Interviewer: The target is a bacterial integron gene cassette protein: MTPERFNEIVGEIKDRFGVESEFEEEIEDIPEGKLSGIIFVTPVGKMKLEFSRTPSVVDSKTIYSKLQGSAGDTEYTYDLDDIKYSMKAYKDENGEWIEVEKTGLF

The starting binder is a nanobody, numbered sequentially along its chain: QVQLVESGGGLVQAGGSLRLSCAASGSVSGIRLMGWYRQAPGKERELVAAIAVVIGSPYYADSVKGRFTISRDNAKNTVYLQMNSLKPEDTAVYYCAAPESLLSDYYWGQGTQVTVSS

Here is the predicted structure of the unmutated complex.
């Protein structure tokens, strides 16, 4: 999945169904991470399409603290030159977003 | 390509019931969505109900909720529209549609007439 392909899909959805809303958010604690997408109504119900861009994780480590016992936070190291893209589709089921298989849907 | 054949239309009194069928044949493995549309004289074709192969409940237009039920028999590649508590305003030609995807061109059947007399 590429940004160009995602934009094509979004353009076709806008032309065919219109969109109810669009969104774009920074992903907390992920440098240069973004989550964007659209909410739209189709013959099979209200749907959401999400597109994420995140840098690849190249290292992780657990940070331990004596004051908090053996449990601690996980720290990640990112490669900002290696971006991963993902698209997910959801359908509204009684006020909840349920992920649906996107293969062949678009 | 896909061929769609509707059946089950007819004349019925208000308050009555009909069951429409739409049988798909041909290259049916690509069908992800099947739906029913209707067109009354002098009006545009409108979506009535739709069902997808994937996860989720069927969709219904507000005007038919609680009265119509769409269902699918995957083994027969057939969808049904159970129409209960029929009203004269349900009078229309009912068409089956089976797009390969939400963004593809739609395959259409020839239509079946439903006439509800008062």
């Amino acid at each position: 999945m590429t940004p160009e392909r995602f934009n094509e899909i979004v353009g076709e959805i806008k032309d065919r169904f219109g969109v109810e809303s669009e969104f774009e958010e920074e992903i907390e604690d992920i440098p240069e991470g973004k989550l964007s997408g659209i909410i739209f109504v189709t013959p099979v119900g209200k749907m959401k399409l999400e597109f994420s861009r995140t840098p690849s994780v190249v290292d992780s480590k657990t940070i331990y603290s004596k004051l908090q016992g053996s449990a601690g936070d996980t720290e990640y190291t990112y490669d900002l030159d290696d971006i991963k893209y993902s698209m997910k589709a959801y359908k509204d089921e009684n006020g909840e977003w349920i992920e649906v298989e996107k293969t062949g849907l678009f | 390509q896909v061929q769609l054949v509707e059946s089950g239309g007819g004349l019925v009194q208000a308050g009555g019931s009909l069951r429409l069928s739409c049988a798909a044949s041909g290259s049916v493995s690509g069908i992800r969505l099947m739906g029913w549309y209707r067109q009354a004289p002098g009006k545009e074709r409108e979506l009535v109900a739709a069902i997808a192969v994937v996860i989720g409940s069927p969709y219904y237009a507000d005007s038919v909720k609680g009265r119509f039920t769409i269902s699918r028999d995957n083994a027969k590649n057939t969808v049904y529209l159970q129409m209960n508590s029929l009203k004269p305003e349900d009078t229309a030609v009912y068409y089956c549609a089976a797009p390969e995807s939400l963004l593809s061109d739609y395959y259409w059947g020839q239509g079946t007439q439903v006439t509800v007399s008062s």

Designer: All structures and binding effects here are predicted rather than measured, and may be mistaken.

Interviewer: Would phenylalanine in place of Leu33, in CDR1, make the binder better?

Designer: Leu33 has no reliable contacts, since the starting nanobody cannot be placed confidently on the target. Probably not; binding looks unchanged. The placement stays uncertain, so this says little about the position.

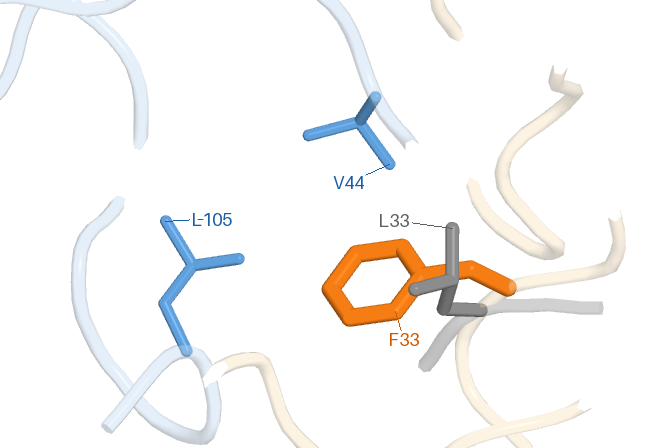
Phenylalanine (orange) in place of binder Leu33 (gray), with target Val44 and Leu105 (blue). Dashes in these pictures mark polar contacts in a single prediction; only those that persist from model to model count as bonds in the text.

Interviewer: Rate leucine in place of Pro99, in CDR3: helps, hurts, or neutral?

Designer: Pro99 likewise has no dependable contacts. The replacement is predicted to help, and this mutant becomes the template, the best design so far, on which further replacements are made. Leucine only grazes target Arg16, so the benefit may come from freeing the loop of proline's backbone constraint.

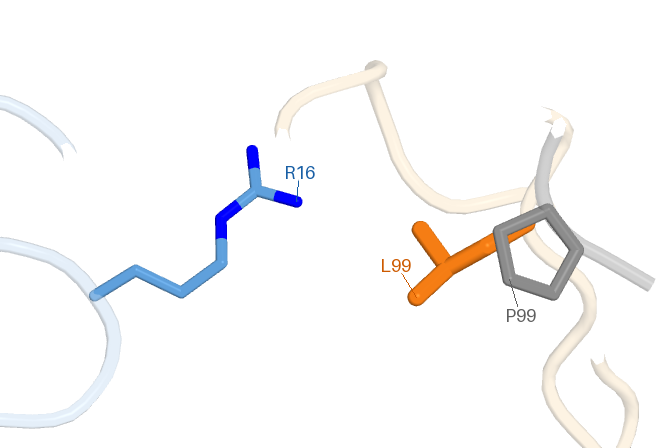
Leucine in place of binder Pro99, with target Arg16.

Interviewer: Up, down, or flat: how does isoleucine in place of Leu33 affect binding?

Designer: In the template, Leu33 rests against target Val44. Predicted binding goes up, and isoleucine is kept. It still meets Val44, while binder Ala50 and Tyr106 lose their packing against target Pro43 and Arg16, respectively. These contacts don't explain the gain.

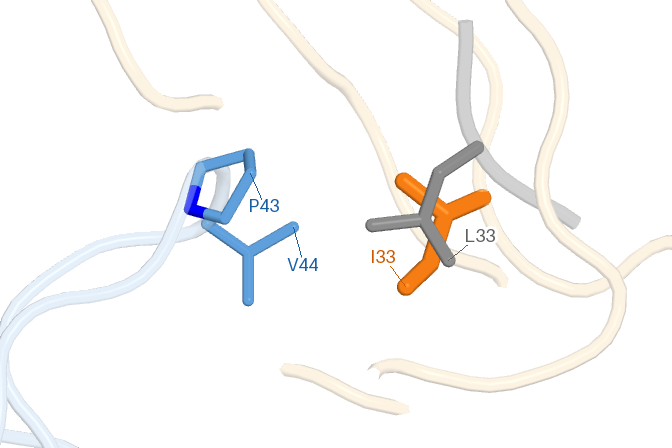
Isoleucine in place of binder Leu33, with target Pro43 and Val44.

Interviewer: I'm thinking about leucine in place of Ala52, in CDR2. Worth it?

Designer: Ala52 hardly reaches target Val44. Probably, yes: a large gain is predicted, and Leu52 joins the template. It packs against target Val44, Lys91 and Leu105, taking over from binder Ile55. Binder Ile33 also reaches target Leu105, and binder Ser57 gains a hydrogen bond to target Lys91. The longer hydrophobic side chain probably fills space that alanine leaves empty, settling its neighbours too.

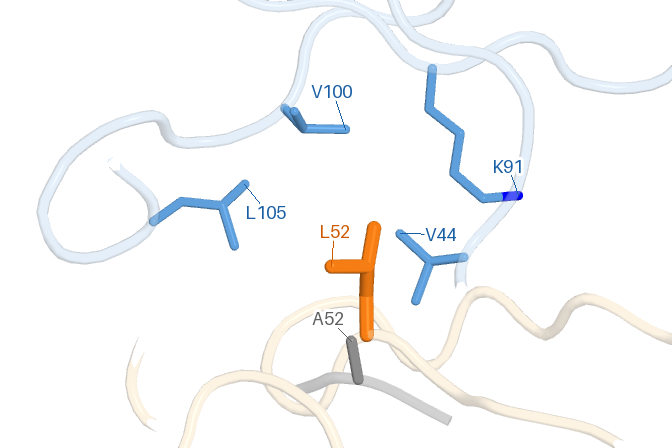
Leucine in place of binder Ala52, with target Val44, Lys91, Val100 and Leu105.

Interviewer: Good or bad for binding: phenylalanine in place of Ser101, in CDR3?

Designer: Ser101 lies against target Leu105. Very bad, by the prediction. The ring reaches target Phe17, Phe40, Met47, Leu105 and Phe106, and its backbone bonds to target Arg16. But binder Ile33 and Leu52 lose Leu105, and binder Pro58 loses its backbone hydrogen bond to target Lys91. Accommodating the ring may displace the other loops.

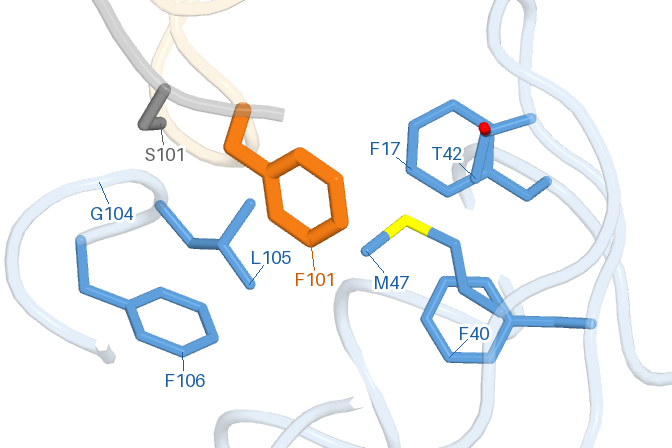
Phenylalanine in place of binder Ser101, with target residues including Phe17, Phe40, Met47, Leu105 and Phe106.

Interviewer: I'm deciding whether to order the mutant with arginine in place of Val54, in CDR2. Does it bind better or worse than the template?

Designer: Val54 makes no lasting contact with the target. Neither; predicted binding is about the same. Arginine finds no partner either, which may explain the tolerance. The Ile33, Leu52 and Pro58 contacts lost in the previous mutant vanish here too, so those losses alone cannot explain that drop.

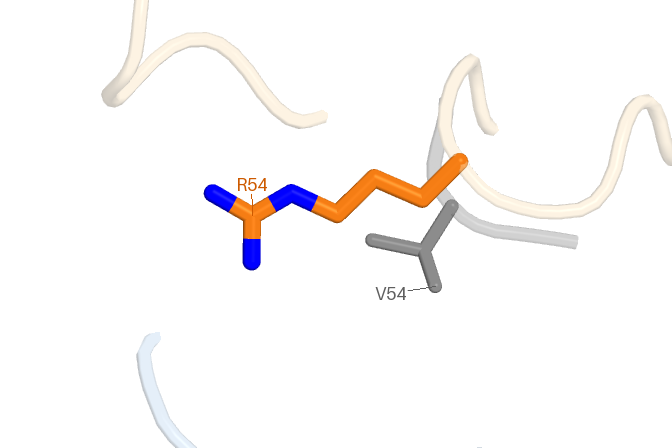
Arginine in place of binder Val54, with no target residue close enough to draw.

Interviewer: Would leucine in place of Tyr59, in CDR2, improve the binder?

Designer: Tyr59 covers target Val44 and Gly45. Probably not; it looks worse. Leucine keeps both contacts and adds target Pro43, but a flat ring may fit the backbone around a glycine better than a branched chain does.

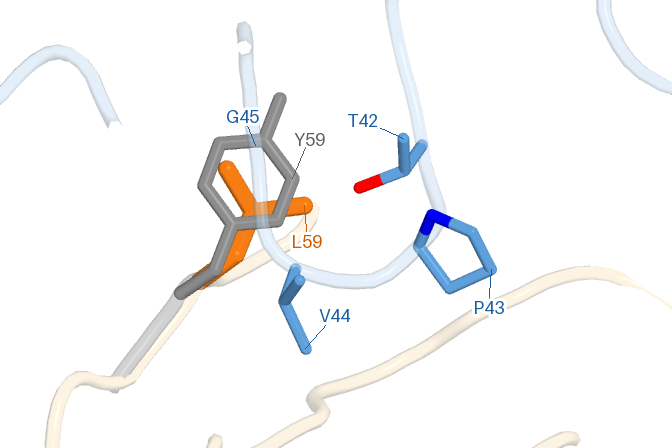
Leucine in place of binder Tyr59, with target Thr42, Pro43, Val44 and Gly45.

Interviewer: Does asparagine in place of Arg32, in CDR1, help, hurt, or stay neutral?

Designer: Arg32 hydrogen-bonds to the backbone of target Thr103 and leans on target Gly104. Neutral, as modelled. Asparagine keeps that packing and bonds to Gly104's backbone instead, suggesting that a shorter, uncharged polar group can serve here.

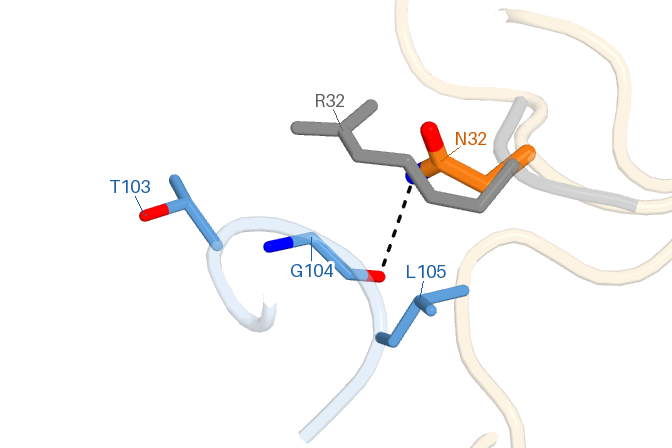
Asparagine in place of binder Arg32, with target Thr103, Gly104 and Leu105.

Interviewer: With tyrosine in place of Leu99, is binding up, down, or flat?

Designer: Leu99 just brushes target Arg16. Down, the prediction says. Tyrosine gains packing against target Pro43, so the contacts offer no clear reason. Perhaps the base of CDR3 accommodates leucine better than either rigid proline or a bulky aromatic ring.

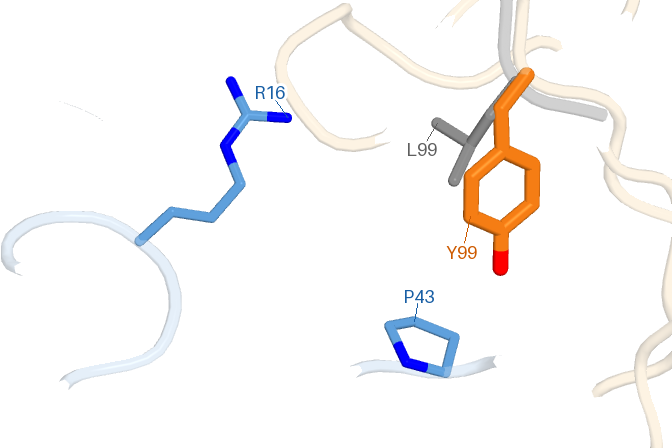
Tyrosine in place of binder Leu99, with target Arg16 and Pro43.

Interviewer: Is glutamate in place of Pro58, in CDR2, worth trying?

Designer: Pro58's backbone hydrogen-bonds to target Lys91. Probably not; binding is predicted to fall sharply. Glutamate scarcely meets the lysine despite their opposite charges, and binder Ser57 stops packing against it. Proline probably holds this stretch in a shape that suits Lys91.

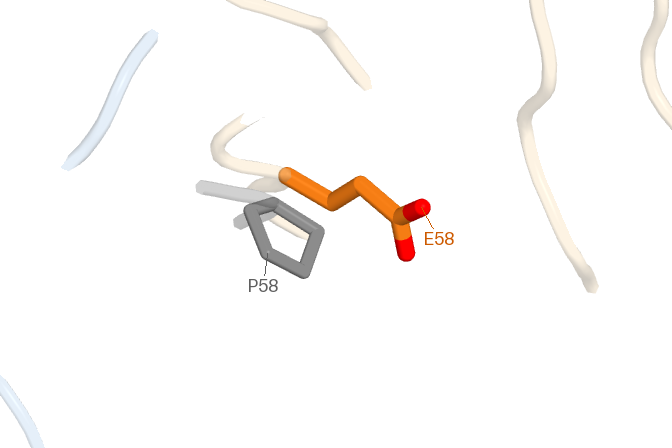
Glutamate in place of binder Pro58, with no target residue close enough to draw.

Interviewer: Phenylalanine in place of Leu103, in CDR3: good or bad?

Designer: Leu103 touches target Glu12, Ile13 and Phe106, and its backbone bonds to target Arg16. Neither good nor bad, as computed. Phenylalanine keeps all that and adds packing against target Ile9, Arg16 and Phe17, while binder Leu102 loses target Met47. Leucine may already supply most of the useful hydrophobic burial.

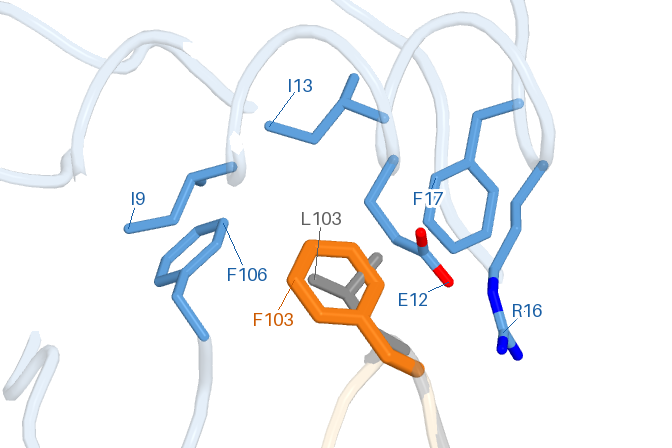
Phenylalanine in place of binder Leu103, with target Ile9, Glu12, Ile13, Arg16, Phe17 and Phe106.

Interviewer: If I order alanine in place of Glu100, in CDR3, should I expect better or worse binding?

Designer: Glu100 only skims target Gly104. Neither; expect about the same. Alanine's contact is just as faint, so the acidic group seems to contribute little.

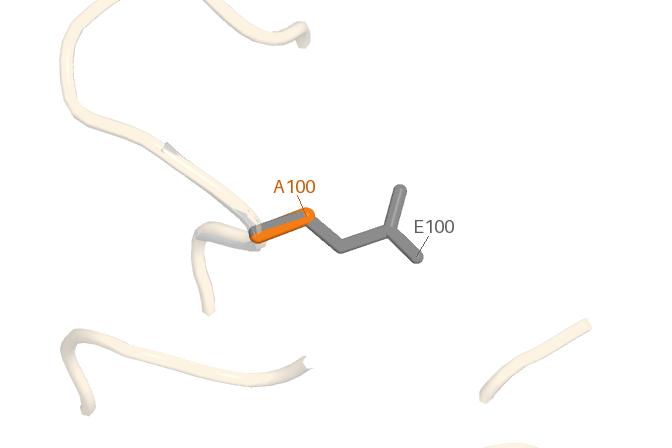
Alanine in place of binder Glu100, with no target residue close enough to draw.

Interviewer: Would tryptophan in place of Ser101 make the binder better?

Designer: The template's serine sits against target Leu105. Probably not; it looks far worse. Tryptophan contacts target Leu105 and Phe106, but binder Ile33 loses the former and binder Leu103 the latter. With both aromatic replacements faring badly, this position probably has room only for something small.

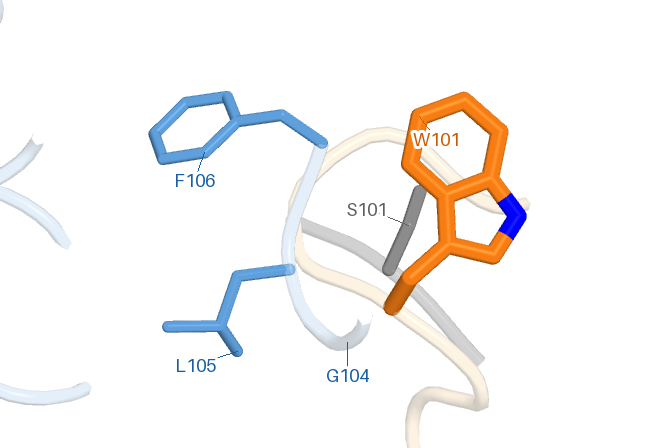
Tryptophan in place of binder Ser101, with target Gly104, Leu105 and Phe106.

Interviewer: Rate arginine in place of Ser104, in CDR3: helps, hurts, or neutral?

Designer: Ser104's backbone hydrogen-bonds to target Arg16. The prediction is neutral. That bond and some CDR3 packing disappear, but binder Asp105 forms a salt bridge with Arg16, and binder Ser101 bonds to the backbone of target Leu105. Gains and losses may cancel.

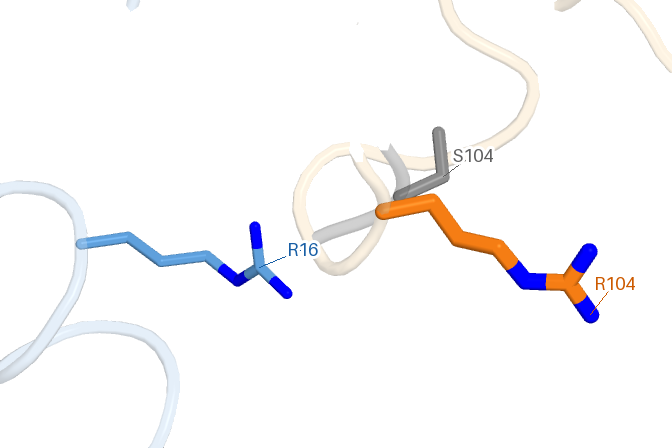
Arginine in place of binder Ser104, with target Arg16.

Interviewer: Up, down, or flat for proline in place of Leu52?

Designer: Leu52 nestles among target Val44, Lys91 and Leu105. Far down, as predicted. Proline holds no stable target contact, and binder Arg32, Ile33 and Ser57 each lose an interaction. Like alanine, it probably lacks the reach to fill this space, and it may also distort CDR2.

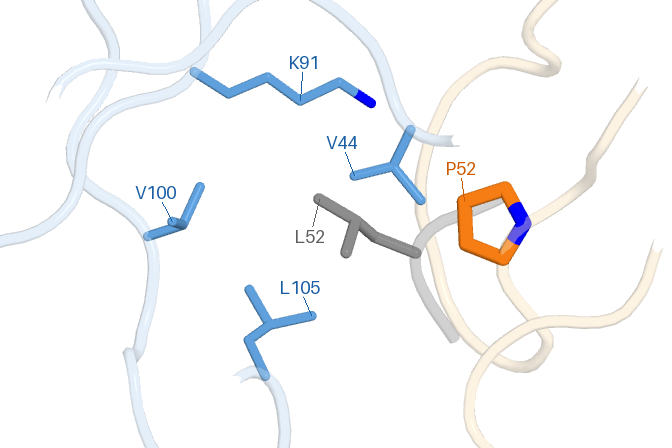
Proline in place of binder Leu52, with target Val44, Lys91, Val100 and Leu105.

Interviewer: I'm considering methionine in place of Ile51, in CDR2. Worth it?

Designer: Ile51 has only a glancing contact with target Val44. Not for binding; no change is expected. Methionine stays equally marginal, so this hydrophobic swap probably leaves the interface alone.

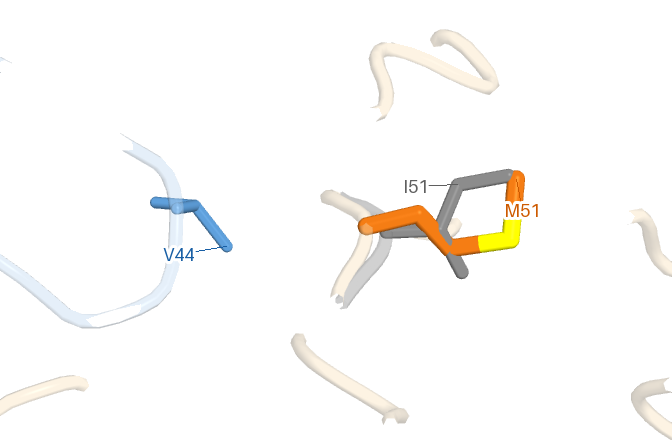
Methionine in place of binder Ile51, with target Val44.

Interviewer: Good or bad for binding: glutamate in place of Asp105, in CDR3?

Designer: In the template, Asp105 hardly meets target Arg16. Neither, according to the prediction. Glutamate keeps the charge, but its extra length brings no firmer contact with the arginine.

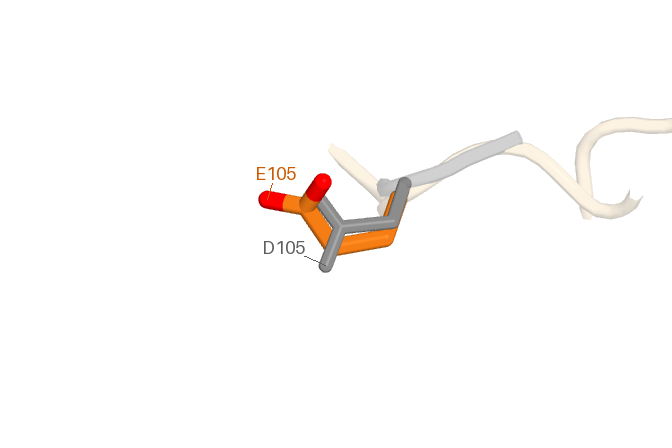
Glutamate in place of binder Asp105, with no target residue close enough to draw.

Interviewer: Suppose I order aspartate in place of Tyr106, in CDR3. Better or worse than the template?

Designer: Tyr106 lightly brushes target Pro43. Worse; predicted binding drops. Aspartate has no consistent target contact, and binder Leu103 loses target Ile13. The tyrosine may matter by supporting the shape of CDR3.

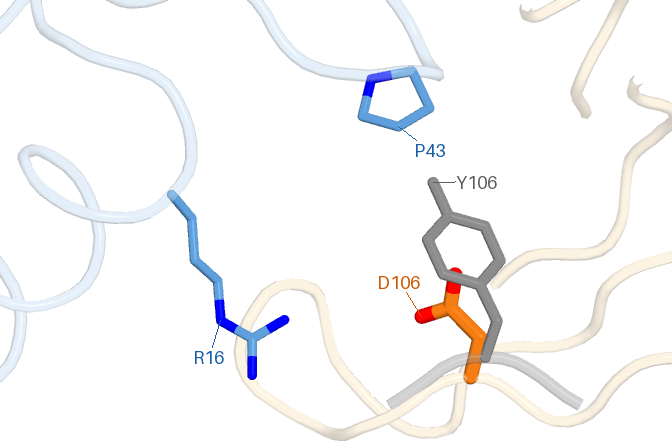
Aspartate in place of binder Tyr106, with target Arg16 and Pro43.

Interviewer: Would phenylalanine in place of Tyr59 improve binding?

Designer: Tyr59 lies over target Val44 and Gly45. Probably not; it looks unchanged. Phenylalanine preserves both contacts. Set beside the drop with leucine, this suggests that the ring matters and the hydroxyl is dispensable.

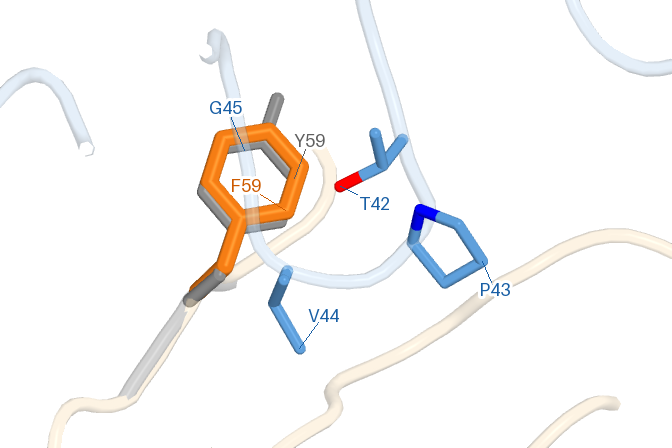
Phenylalanine in place of binder Tyr59, with target Thr42, Pro43, Val44 and Gly45.

Interviewer: Which design comes out best?

Designer: The template with leucine in place of Pro99, isoleucine in place of Leu33 and leucine in place of Ala52. It is predicted to bind far better than the start, with moderate confidence in the modelled interface. Its sequence is: QVQLVESGGGLVQAGGSLRLSCAASGSVSGIRIMGWYRQAPGKERELVAAILVVIGSPYYADSVKGRFTISRDNAKNTVYLQMNSLKPEDTAVYYCAALESLLSDYYWGQGTQVTVSS

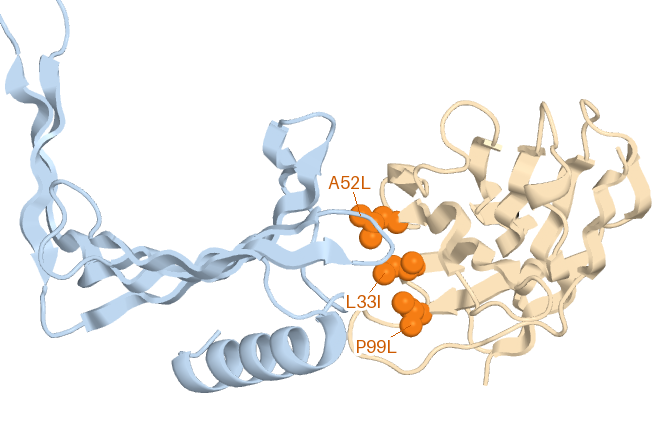
The final complex, with the target pale blue, the binder pale orange and side chains that differ from the start as orange spheres.

Interviewer: What does this target want from a binder?

Designer: The predictions favor well-fitted hydrophobic side chains bordered by hydrogen bonds. Binder Ile33 and Leu52 cover target Val44 and Leu105, an aromatic ring at binder position 59 lies over target Val44 and Gly45, and framework Leu47 meets target Pro43. In CDR3, Leu102 packs against target Phe17, Thr42, Met47 and Phe106, while leucine or phenylalanine at 103 reaches the target's helix at Glu12 and Ile13.

Around these, the backbone of binder residues 102 to 104 bonds to target Arg16, binder Ser57 to target Lys91 and Glu93, and the backbone of binder Pro58 to Lys91. Arginine or asparagine at 32 can bond to the target's backbone. Leu47, Ser57 and Leu102 are never varied, so their roles rest on the modelled structure alone.

The predictions also favor keeping binder Leu99 and Tyr106, despite their faint contacts. They argue against aromatic bulk at 99 or 101, alanine or proline at 52, leucine at 59, glutamate at 58 and aspartate at 106. Touching more of the target does not by itself improve predicted binding.